A tyrosine on a helix of phosphoenolpyruvate--glycerone phosphotransferase sits at the heart of this binding site, between acidic side chains and a greasy patch of methionine and leucine. The binder is a nanobody, numbered sequentially along its chain. All structures and binding outcomes here are computer predictions, and none has been measured.

Target sequence: MDTGDSTVGIVLVSHSRKLAEGLRDLVAQLGSAGGRVFCAGGTDDDGIGTSYDRVSEAVAAADAGAGVVVLPDIGSAVLTARMVLEDLDRADALVVDAPFVEGAVAAAVTAATGGALSAVAEAAREARGQPKFPS

Starting nanobody: QVQLVESGGGLVRPGGSLRLSCAASGSTSNIGIYGWYRQAPGKQRELVARITSGDRTYYADSVKGRFTISRDNAKNAVYLQMNSLKPEDTAVYYCNALDTSIIGFEYWGQGTQVTVSS

Co-folded model of the target and the binder:
């Protein structure tokens, strides 16, 4: 049972360990917004690519009972993340089609304010519509 | 490009065993995940087993303890040992592979029929 003490976990999936960790560090500068952000970047031997095992482990670590939002960067990160979540087959773990950086910020802020899984996922998704240059 | 070719399917009695093979050829150096799926008539394709580049394995509950996935990197081959076969294991079995490089791609074989009948 979710008691409201748990926060939606966020997993950043990237071909680059450094990119995923850098984005986590960026989000951490937003105070409590960085609390439940986890990384799965690179291959098992720290090369460029993705690792099913790292993604699976990060999802497990991110799960505190309120669900998990998974944000991949591009290419096989999307495919690997989807494959991991299909195998897990849980309604409370979602791969979200969102901009990697802007989506991570939006998801983390929403999770930190106590947003439920659907609200965190939607916030990440909606980041796509926020231009850098207001017209 | 990656080509996957399955072999080893056939007709077997309940309680019997089969070993499926999947030969991978082409640009296989970036394949990070291999798997076996199956599709019975009138049903959706379902995962049977998966093996990662770290040699971790995952199995569907329905086959756990009876089936074993393995691979031989020198031969670019993936195997599914199927023991204690049941009629409900009857399906077309497909080899699957994921290229885990930046662009990525999912490859499928054409399938091999397994029939378990009394």
């Amino acid at each position: 049972m979710d008691t409201g003490d748990s926060t939606v976990g966020i997993v950043l999936v990237s071909h680059s360990r450094k990119l995923a960790e850098g984005l986590r560090d960026l989000v951490a500068q937003l105070g409590s917004a960085g609390g439940r952000v986890f990384c799965a970047g690179g291959t098992d031997d720290d090369g460029i690519g993705t690792s099913y095992d790292r993604v699976s482990e990060a999802v497990a670590a991110a799960d505190a009972g309120a669900g998990v939002v998974v944000l991949p960067d591009i290419g096989s990160a999307v495919l690997t993340a989807r494959m991991v979540l299909e195998d897990l087959d849980r309604a409370d773990a979602l791969v979200v089609d969102a901009p990697f950086v802007e989506g991570a910020v939006a998801a983390a802020v929403t999770a930190a304010t106590g947003g439920a899984l659907s609200a965190v996922a939607e916030a990440a998704r909606e980041a796509r519509g926020q231009p850098k240059f207001p017209s | 490009q990656v080509q996957l070719v399955e072999s080893g399917g056939g007709l077997v009695r309940p309680g019997g065993s089969l070993r499926l093979s999947c030969a991978a050829s082409g640009s296989t150096s970036n394949i990070g995940i291999y798997g076996w799926y199956r599709q019975a008539p009138g049903k959706q394709r379902e995962l049977v087993a998966r093996i990662t580049s770290g040699d971790r394995t995952y199995y569907a509950d329905s086959v756990k303890g009876r089936f074993t996935i393995s691979r031989d990197n020198a031969k670019n081959a993936v195997y599914l040992q199927m023991n204690s076969l049941k009629p409900e294991d009857t399906a077309v079995y497909y080899c699957n592979a994921l290229d885990t490089s930046i662009i990525g791609f999912e490859y499928w074989g054409q399938g091999t029929q397994v029939t378990v009948s009394s």

At the start, the binder's Ile33 (CDR1) and Arg50 (CDR2) rest on the target's Tyr52 and Met83. CDR2 also makes polar contacts with target Asp44, Asp53, Glu57 and Asp87. In CDR3, Leu98 covers target Leu79, Thr80 and Met83, while the backbone that follows hydrogen-bonds to target His15, Thr50 and Ser76. Every edit is to the binder, and each step is judged against the current lead, initially this nanobody.

## Step 1: positions 103 and 104

Is the I103F+G104M variant predicted to bind more tightly than the current lead? No, far less tightly. In CDR3, Ile103 only grazes target Gly75 and Ser76, and Gly104 grazes Ser76 and Leu79. With both enlarged, the binder cannot be placed reliably. Crowding is plausible, though either edit could be responsible.

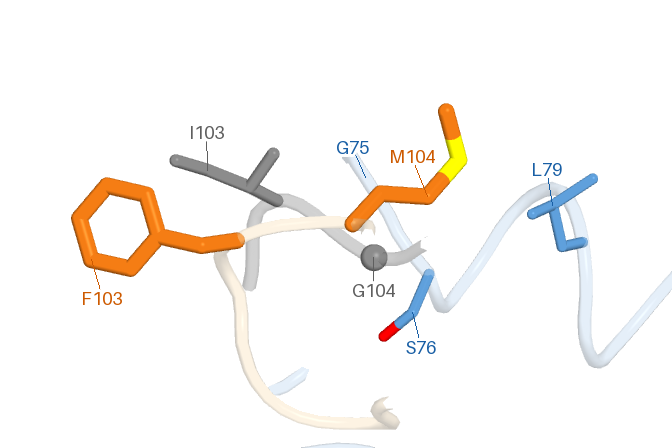
G104M and I103F near target Gly75, Ser76 and Leu79, with old side chains gray, new ones orange and target residues blue. Only one of the repeated predictions is pictured each time, with dashes for its possible hydrogen bonds; the discussion ignores those that don't recur across predictions.

## Step 2: position 54

Should G54R be expected to gain binding? Yes, it gains, and becomes the current lead. Gly54 in CDR2 hardly reaches target Asp44 and Asp53. Arginine lies against both and forms salt bridges with them and Glu57. This acidic cluster apparently outweighs any repulsion from the target's own Arg54 nearby.

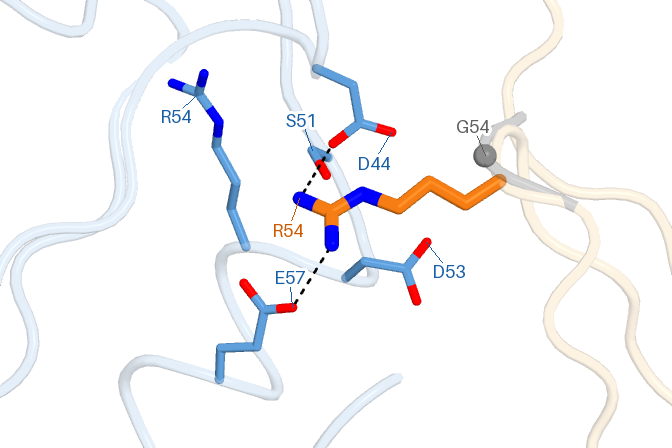
G54R with target Asp44, Asp53, Arg54 and Glu57.

## Step 3: positions 58 and 105

Were the binder to carry Y58F+F105H, how would it fare? Predicted binding is on par with the current lead, which stays. Tyr58 in CDR2 rests on target Tyr52, whereas phenylalanine merely brushes Asp87. In CDR3, either ring at 105 just grazes target Leu79. The contact lost at 58 seems dispensable.

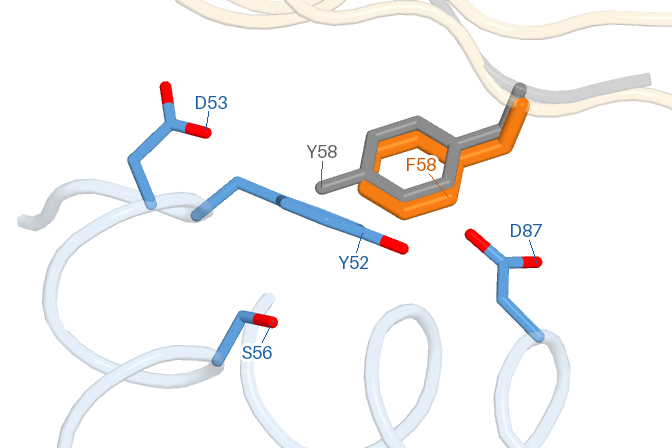
Y58F with target Tyr52, Asp53 and Asp87.

## Step 4: positions 53 and 105

Does S53T+F105Q tighten binding in the model? No, it binds about as tightly and is not kept. Threonine retains the hydroxyl of CDR2's Ser53 and its hydrogen bond to target Asp44. Glutamine, like Phe105, only skims target Leu79, so little changes.

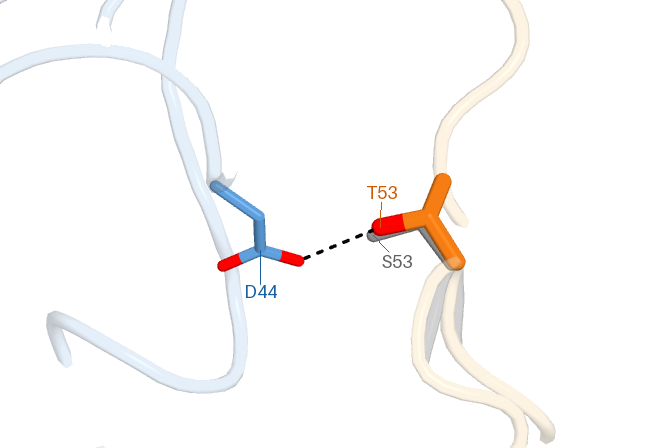
S53T with target Asp44.

## Step 5: position 102

Is I102P a predicted gain-of-binding variant? Yes, by a large margin, and it becomes the current lead. Ile102 in CDR3 nestles against target His15, Ile48 and Ile74 and shares a backbone hydrogen bond with Ser76. Proline keeps only the His15 and Ile48 contacts, but binder Asp99 and Thr100 gain backbone hydrogen bonds to target Ser76 and His15, respectively. Its ring restricts the backbone, which may hold the loop in a shape that fits.

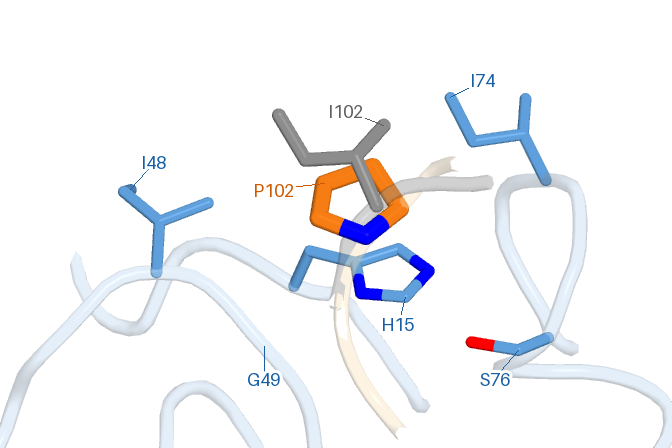
I102P with target His15, Ile48, Ile74 and Ser76.

## Step 6: positions 33 and 98

How would a binder with I33V+L98N fare? It is predicted to do far worse than the current lead. Valine preserves Ile33's contacts with target Tyr52 and Met83. Asparagine keeps Leu98's contact with Met83 but loses Leu79 and Thr80, and CDR3's hydrogen bonds rearrange. A polar amide on a greasy patch is the likelier culprit, though neither edit is tested alone.

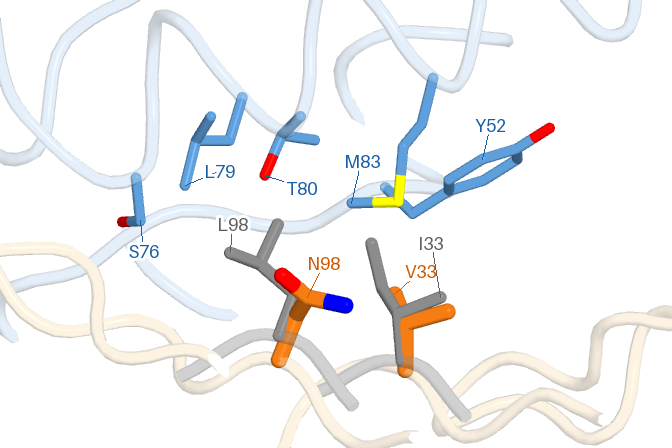
L98N and I33V with target Tyr52, Leu79, Thr80 and Met83.

## Step 7: position 54

Is the R54F variant computed to bind more tightly? No, far less tightly. Phenylalanine still leans on target Asp44, but the arginine's salt bridges to Asp44 and Glu57 disappear, as does its contact with Asp53. A new hydrogen bond from binder Tyr58 to target Asp53 evidently cannot replace the charge pairing.

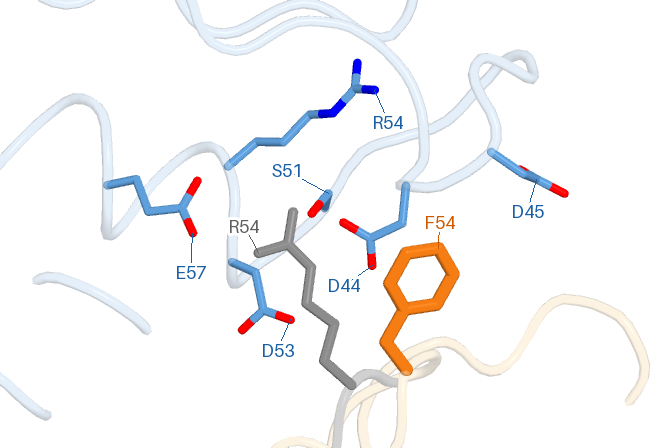
R54F with target Asp44, Asp53, Arg54 and Glu57.

## Step 8: positions 102 and 106

Should P102G+E106M count as a gain in predicted binding? No, it is a large loss. Glycine trades proline's packing against target His15 and Ile48 for a backbone hydrogen bond to His15. Further along CDR3, Glu106 rests on target Met83, which methionine scarcely reaches. Binder Arg50 and Leu98 also lose target Tyr52 and Thr80, respectively. A floppier loop could explain this, but both edits may contribute.

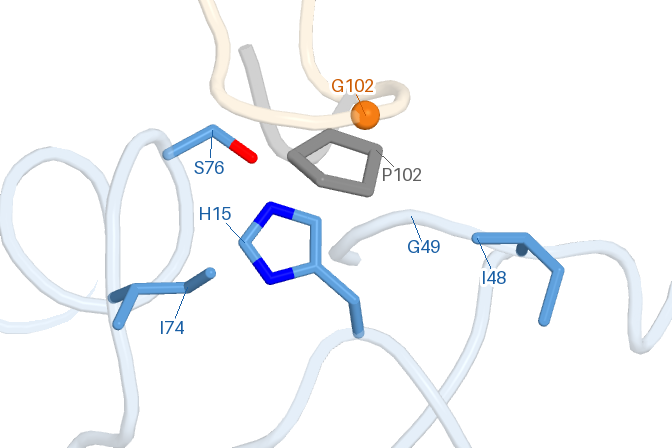
P102G with target His15, Ile48, Ile74 and Ser76.

## Step 9: positions 98 and 100

Were the binder to carry L98F+T100L, how would it compare? Far worse, by prediction. Phenylalanine at 98 holds target Met83 but loses Leu79 and Thr80. Leucine at 100 keeps the backbone bonds to target Thr50 and Ser76, yet loses the one to His15 and lacks the hydroxyl that threonine offers to Thr50's backbone. Either loss could matter.

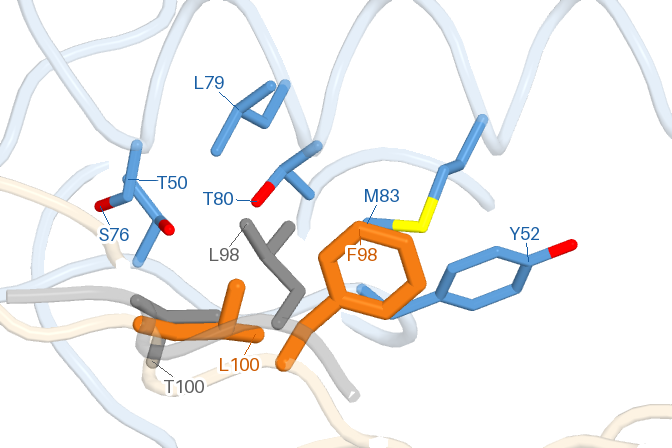
T100L and L98F with target Thr50, Ser76, Leu79, Thr80 and Met83.

## Step 10: positions 58 and 105

Does the Y58L+F105R variant bind more tightly in the model? Yes, and it becomes the current lead. Position 58 shifts from target Tyr52 to lie against Asp87. Arg105 brushes target Leu79, where phenylalanine had no lasting contact, and binder Pro102 gains a backbone hydrogen bond with target Ser76. These modest changes do not show which edit helps.

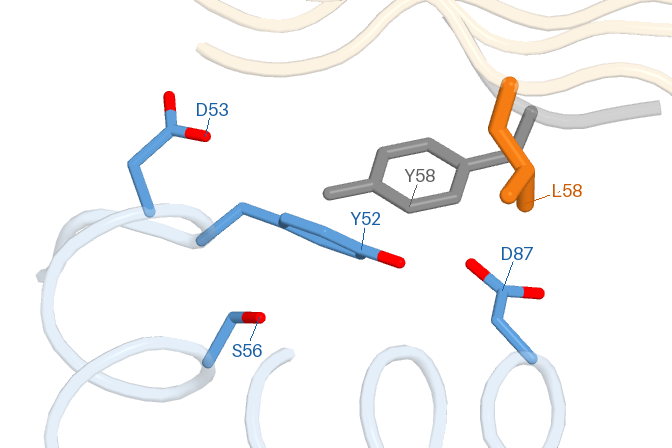
Y58L with target Tyr52, Asp53 and Asp87.

## Step 11: positions 52 and 58

Should T52G+L58F be expected to gain binding? No, it loses binding. In CDR2, Thr52 sits against target Tyr52 and Asp53 and hydrogen-bonds to the latter, while glycine hardly meets either. Phenylalanine, like Leu58, rests on target Asp87. The missing threonine seems the likelier cause, despite new backbone bonds from binder Ser53 and Arg54 to target Asp53.

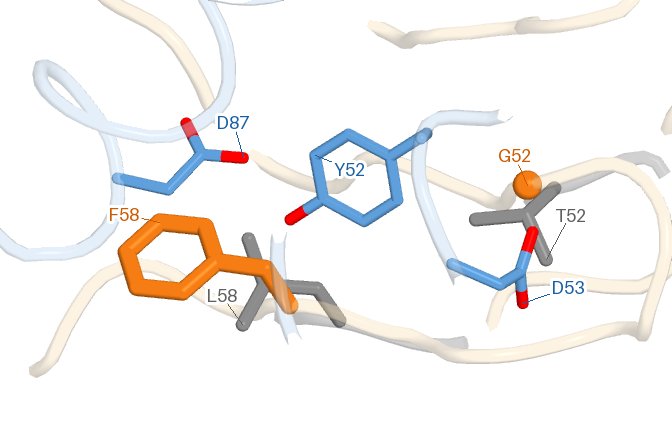
T52G and L58F with target Tyr52, Asp53 and Asp87.

## Step 12: positions 54 and 98

How would the binder fare with R54K+L98F? The prediction puts it far below the current lead. Lysine keeps the positive charge and touches target Asp44, but loses the salt bridges to Asp44 and Glu57, perhaps for want of arginine's broad guanidinium group. Phenylalanine at 98 covers target Leu79 and Met83 but again misses Thr80. The blame cannot be divided between them.

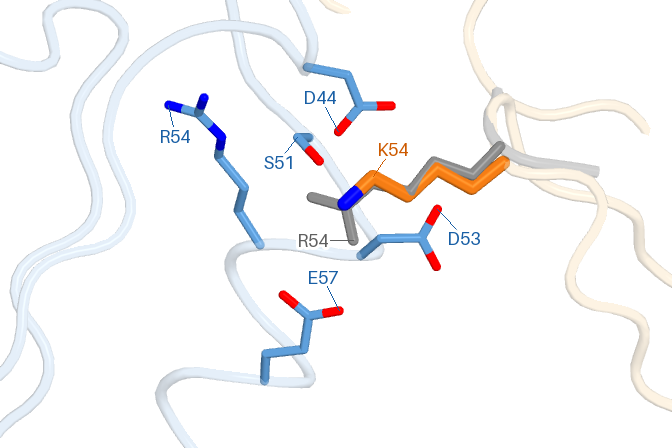
R54K with target Asp44, Asp53, Arg54 and Glu57.

## Step 13: positions 30 and 103

Is the N30G+I103D variant predicted to bind more tightly? Yes, and it becomes the current lead. Neither position 30 in CDR1 nor 103 in CDR3 keeps a lasting hold on the target, before or after. The contacts do not explain this gain.

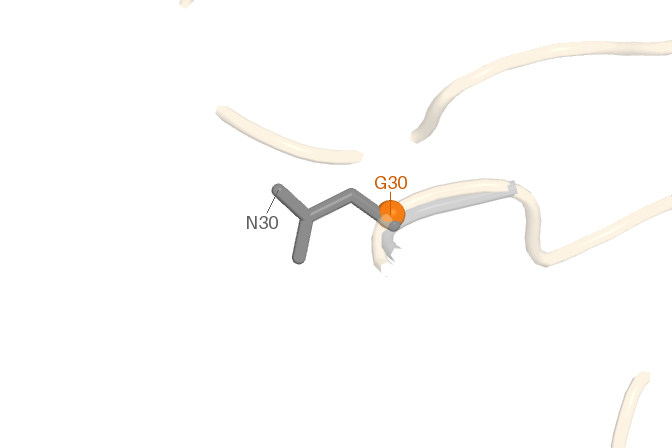
N30G, with no target residue close enough to be drawn.

## Step 14: position 54

Is R54F a gain-of-binding edit in this newer background? No, predicted binding falls, though less steeply than in step 7. Again the ring touches only target Asp44, and the salt bridges to Asp44 and Glu57 vanish. The repeat supports the idea that bulk alone cannot satisfy this acidic cluster.

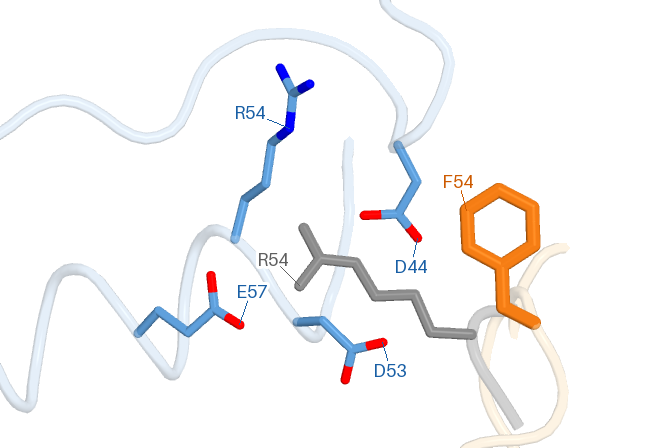
R54F with target Asp44, Asp53, Arg54 and Glu57.

## Step 15: position 104

Were the binder to carry G104N, how would it do? Far worse than the current lead, the model predicts. Glycine just skims target Ser76 and Leu79. Asparagine presses on both and on Gly75, and hydrogen-bonds to the backbone of Gly75 and Ser76. However, binder Leu98 loses target Thr80, and Pro102 loses its backbone bond with Ser76. The added side chain probably pushes the loop out of place.

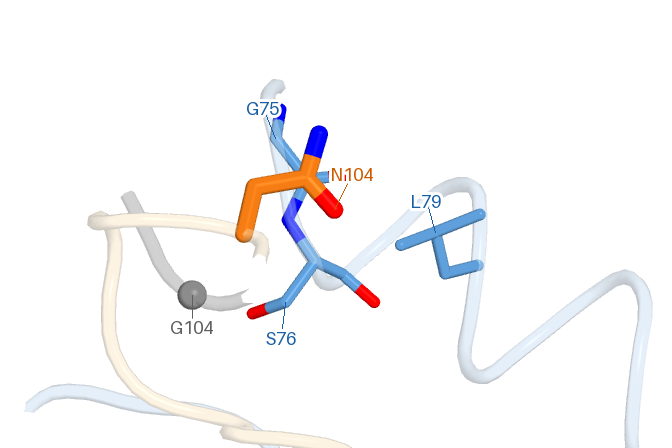
G104N with target Gly75, Ser76 and Leu79.

## Step 16: positions 52 and 104

Does T52R+G104H give tighter computed binding? No, far weaker. Arginine replaces the compact threonine against target Tyr52 and Asp53, and histidine replaces the glycine beside Ser76 and Leu79. No reliable bound arrangement emerges, so there are no new contacts to read. Crowding at 104 would fit steps 1 and 15, though the arginine may also interfere.

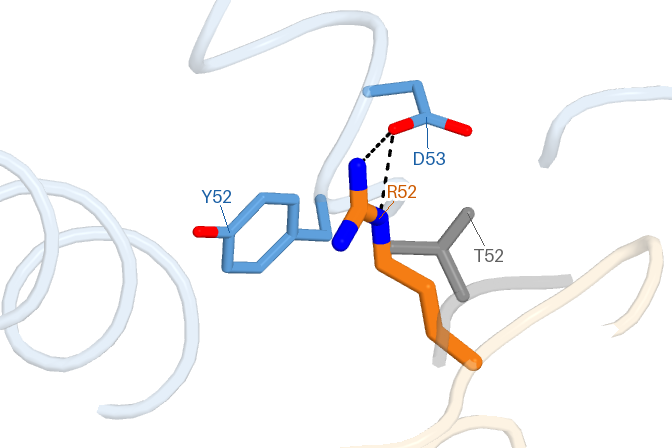
T52R with target Tyr52 and Asp53.

## Step 17: position 102

Should P102A be considered a predicted gain? No, it loses binding. Alanine keeps the backbone hydrogen bond with target Ser76 but no longer packs against His15 and Ile48. Isoleucine has that packing and also trails proline, so proline probably contributes both contact and rigidity.

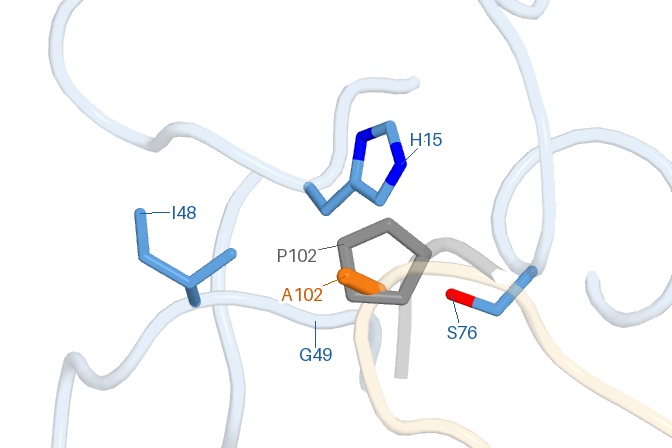
P102A with target His15, Ile48 and Ser76.

## The resulting design

The best design overall comes from step 13 and carries N30G+G54R+Y58L+I102P+I103D+F105R. It is predicted to bind far better than the starting nanobody, with a confidently modelled interface.

Final nanobody: QVQLVESGGGLVRPGGSLRLSCAASGSTSGIGIYGWYRQAPGKQRELVARITSRDRTLYADSVKGRFTISRDNAKNAVYLQMNSLKPEDTAVYYCNALDTSPDGREYWGQGTQVTVSS

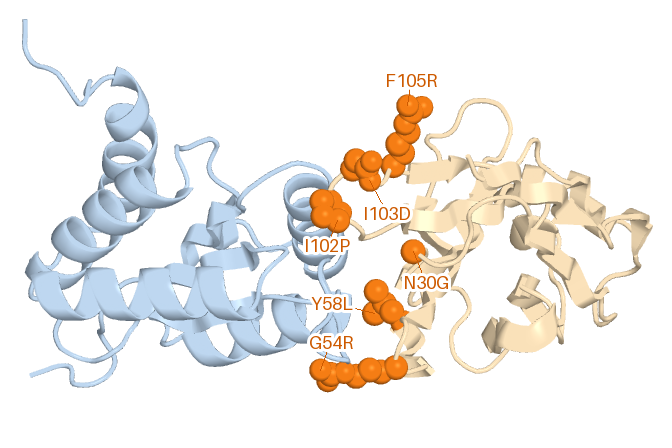
The final complex, with the target pale blue, the binder pale orange and side chains that differ from the start as orange spheres.

## What this target wants

At the target's Asp44, Asp53 and Glu57, the predictions favor arginine at binder position 54, supported by Arg56 and small hydroxyl-bearing side chains at 52 and 53. At the target's Tyr52 and Met83, every lead keeps Ile33 and Arg50, the latter also pairing with target Asp87. Leucine appears to suit position 98, where it spans target Leu79, Thr80 and Met83.

Along the target's His15, Ile48, Thr50 and Ser76, the predictions favor a CDR3 that lies close and bonds through its backbone, with threonine at 100, proline at 102 and glycine at 104. Binder positions 58 and 105 tolerate more variety. Leu58 with Arg105, and Gly30 with Asp103, are favored as pairs, with no credit assignable to a single member.

The predictions argue against replacing binder Arg54 or Pro102, or adding a side chain at 104, even one that makes new hydrogen bonds. Changes at 52, 98 and 100 also look risky, although each is tested only alongside another edit.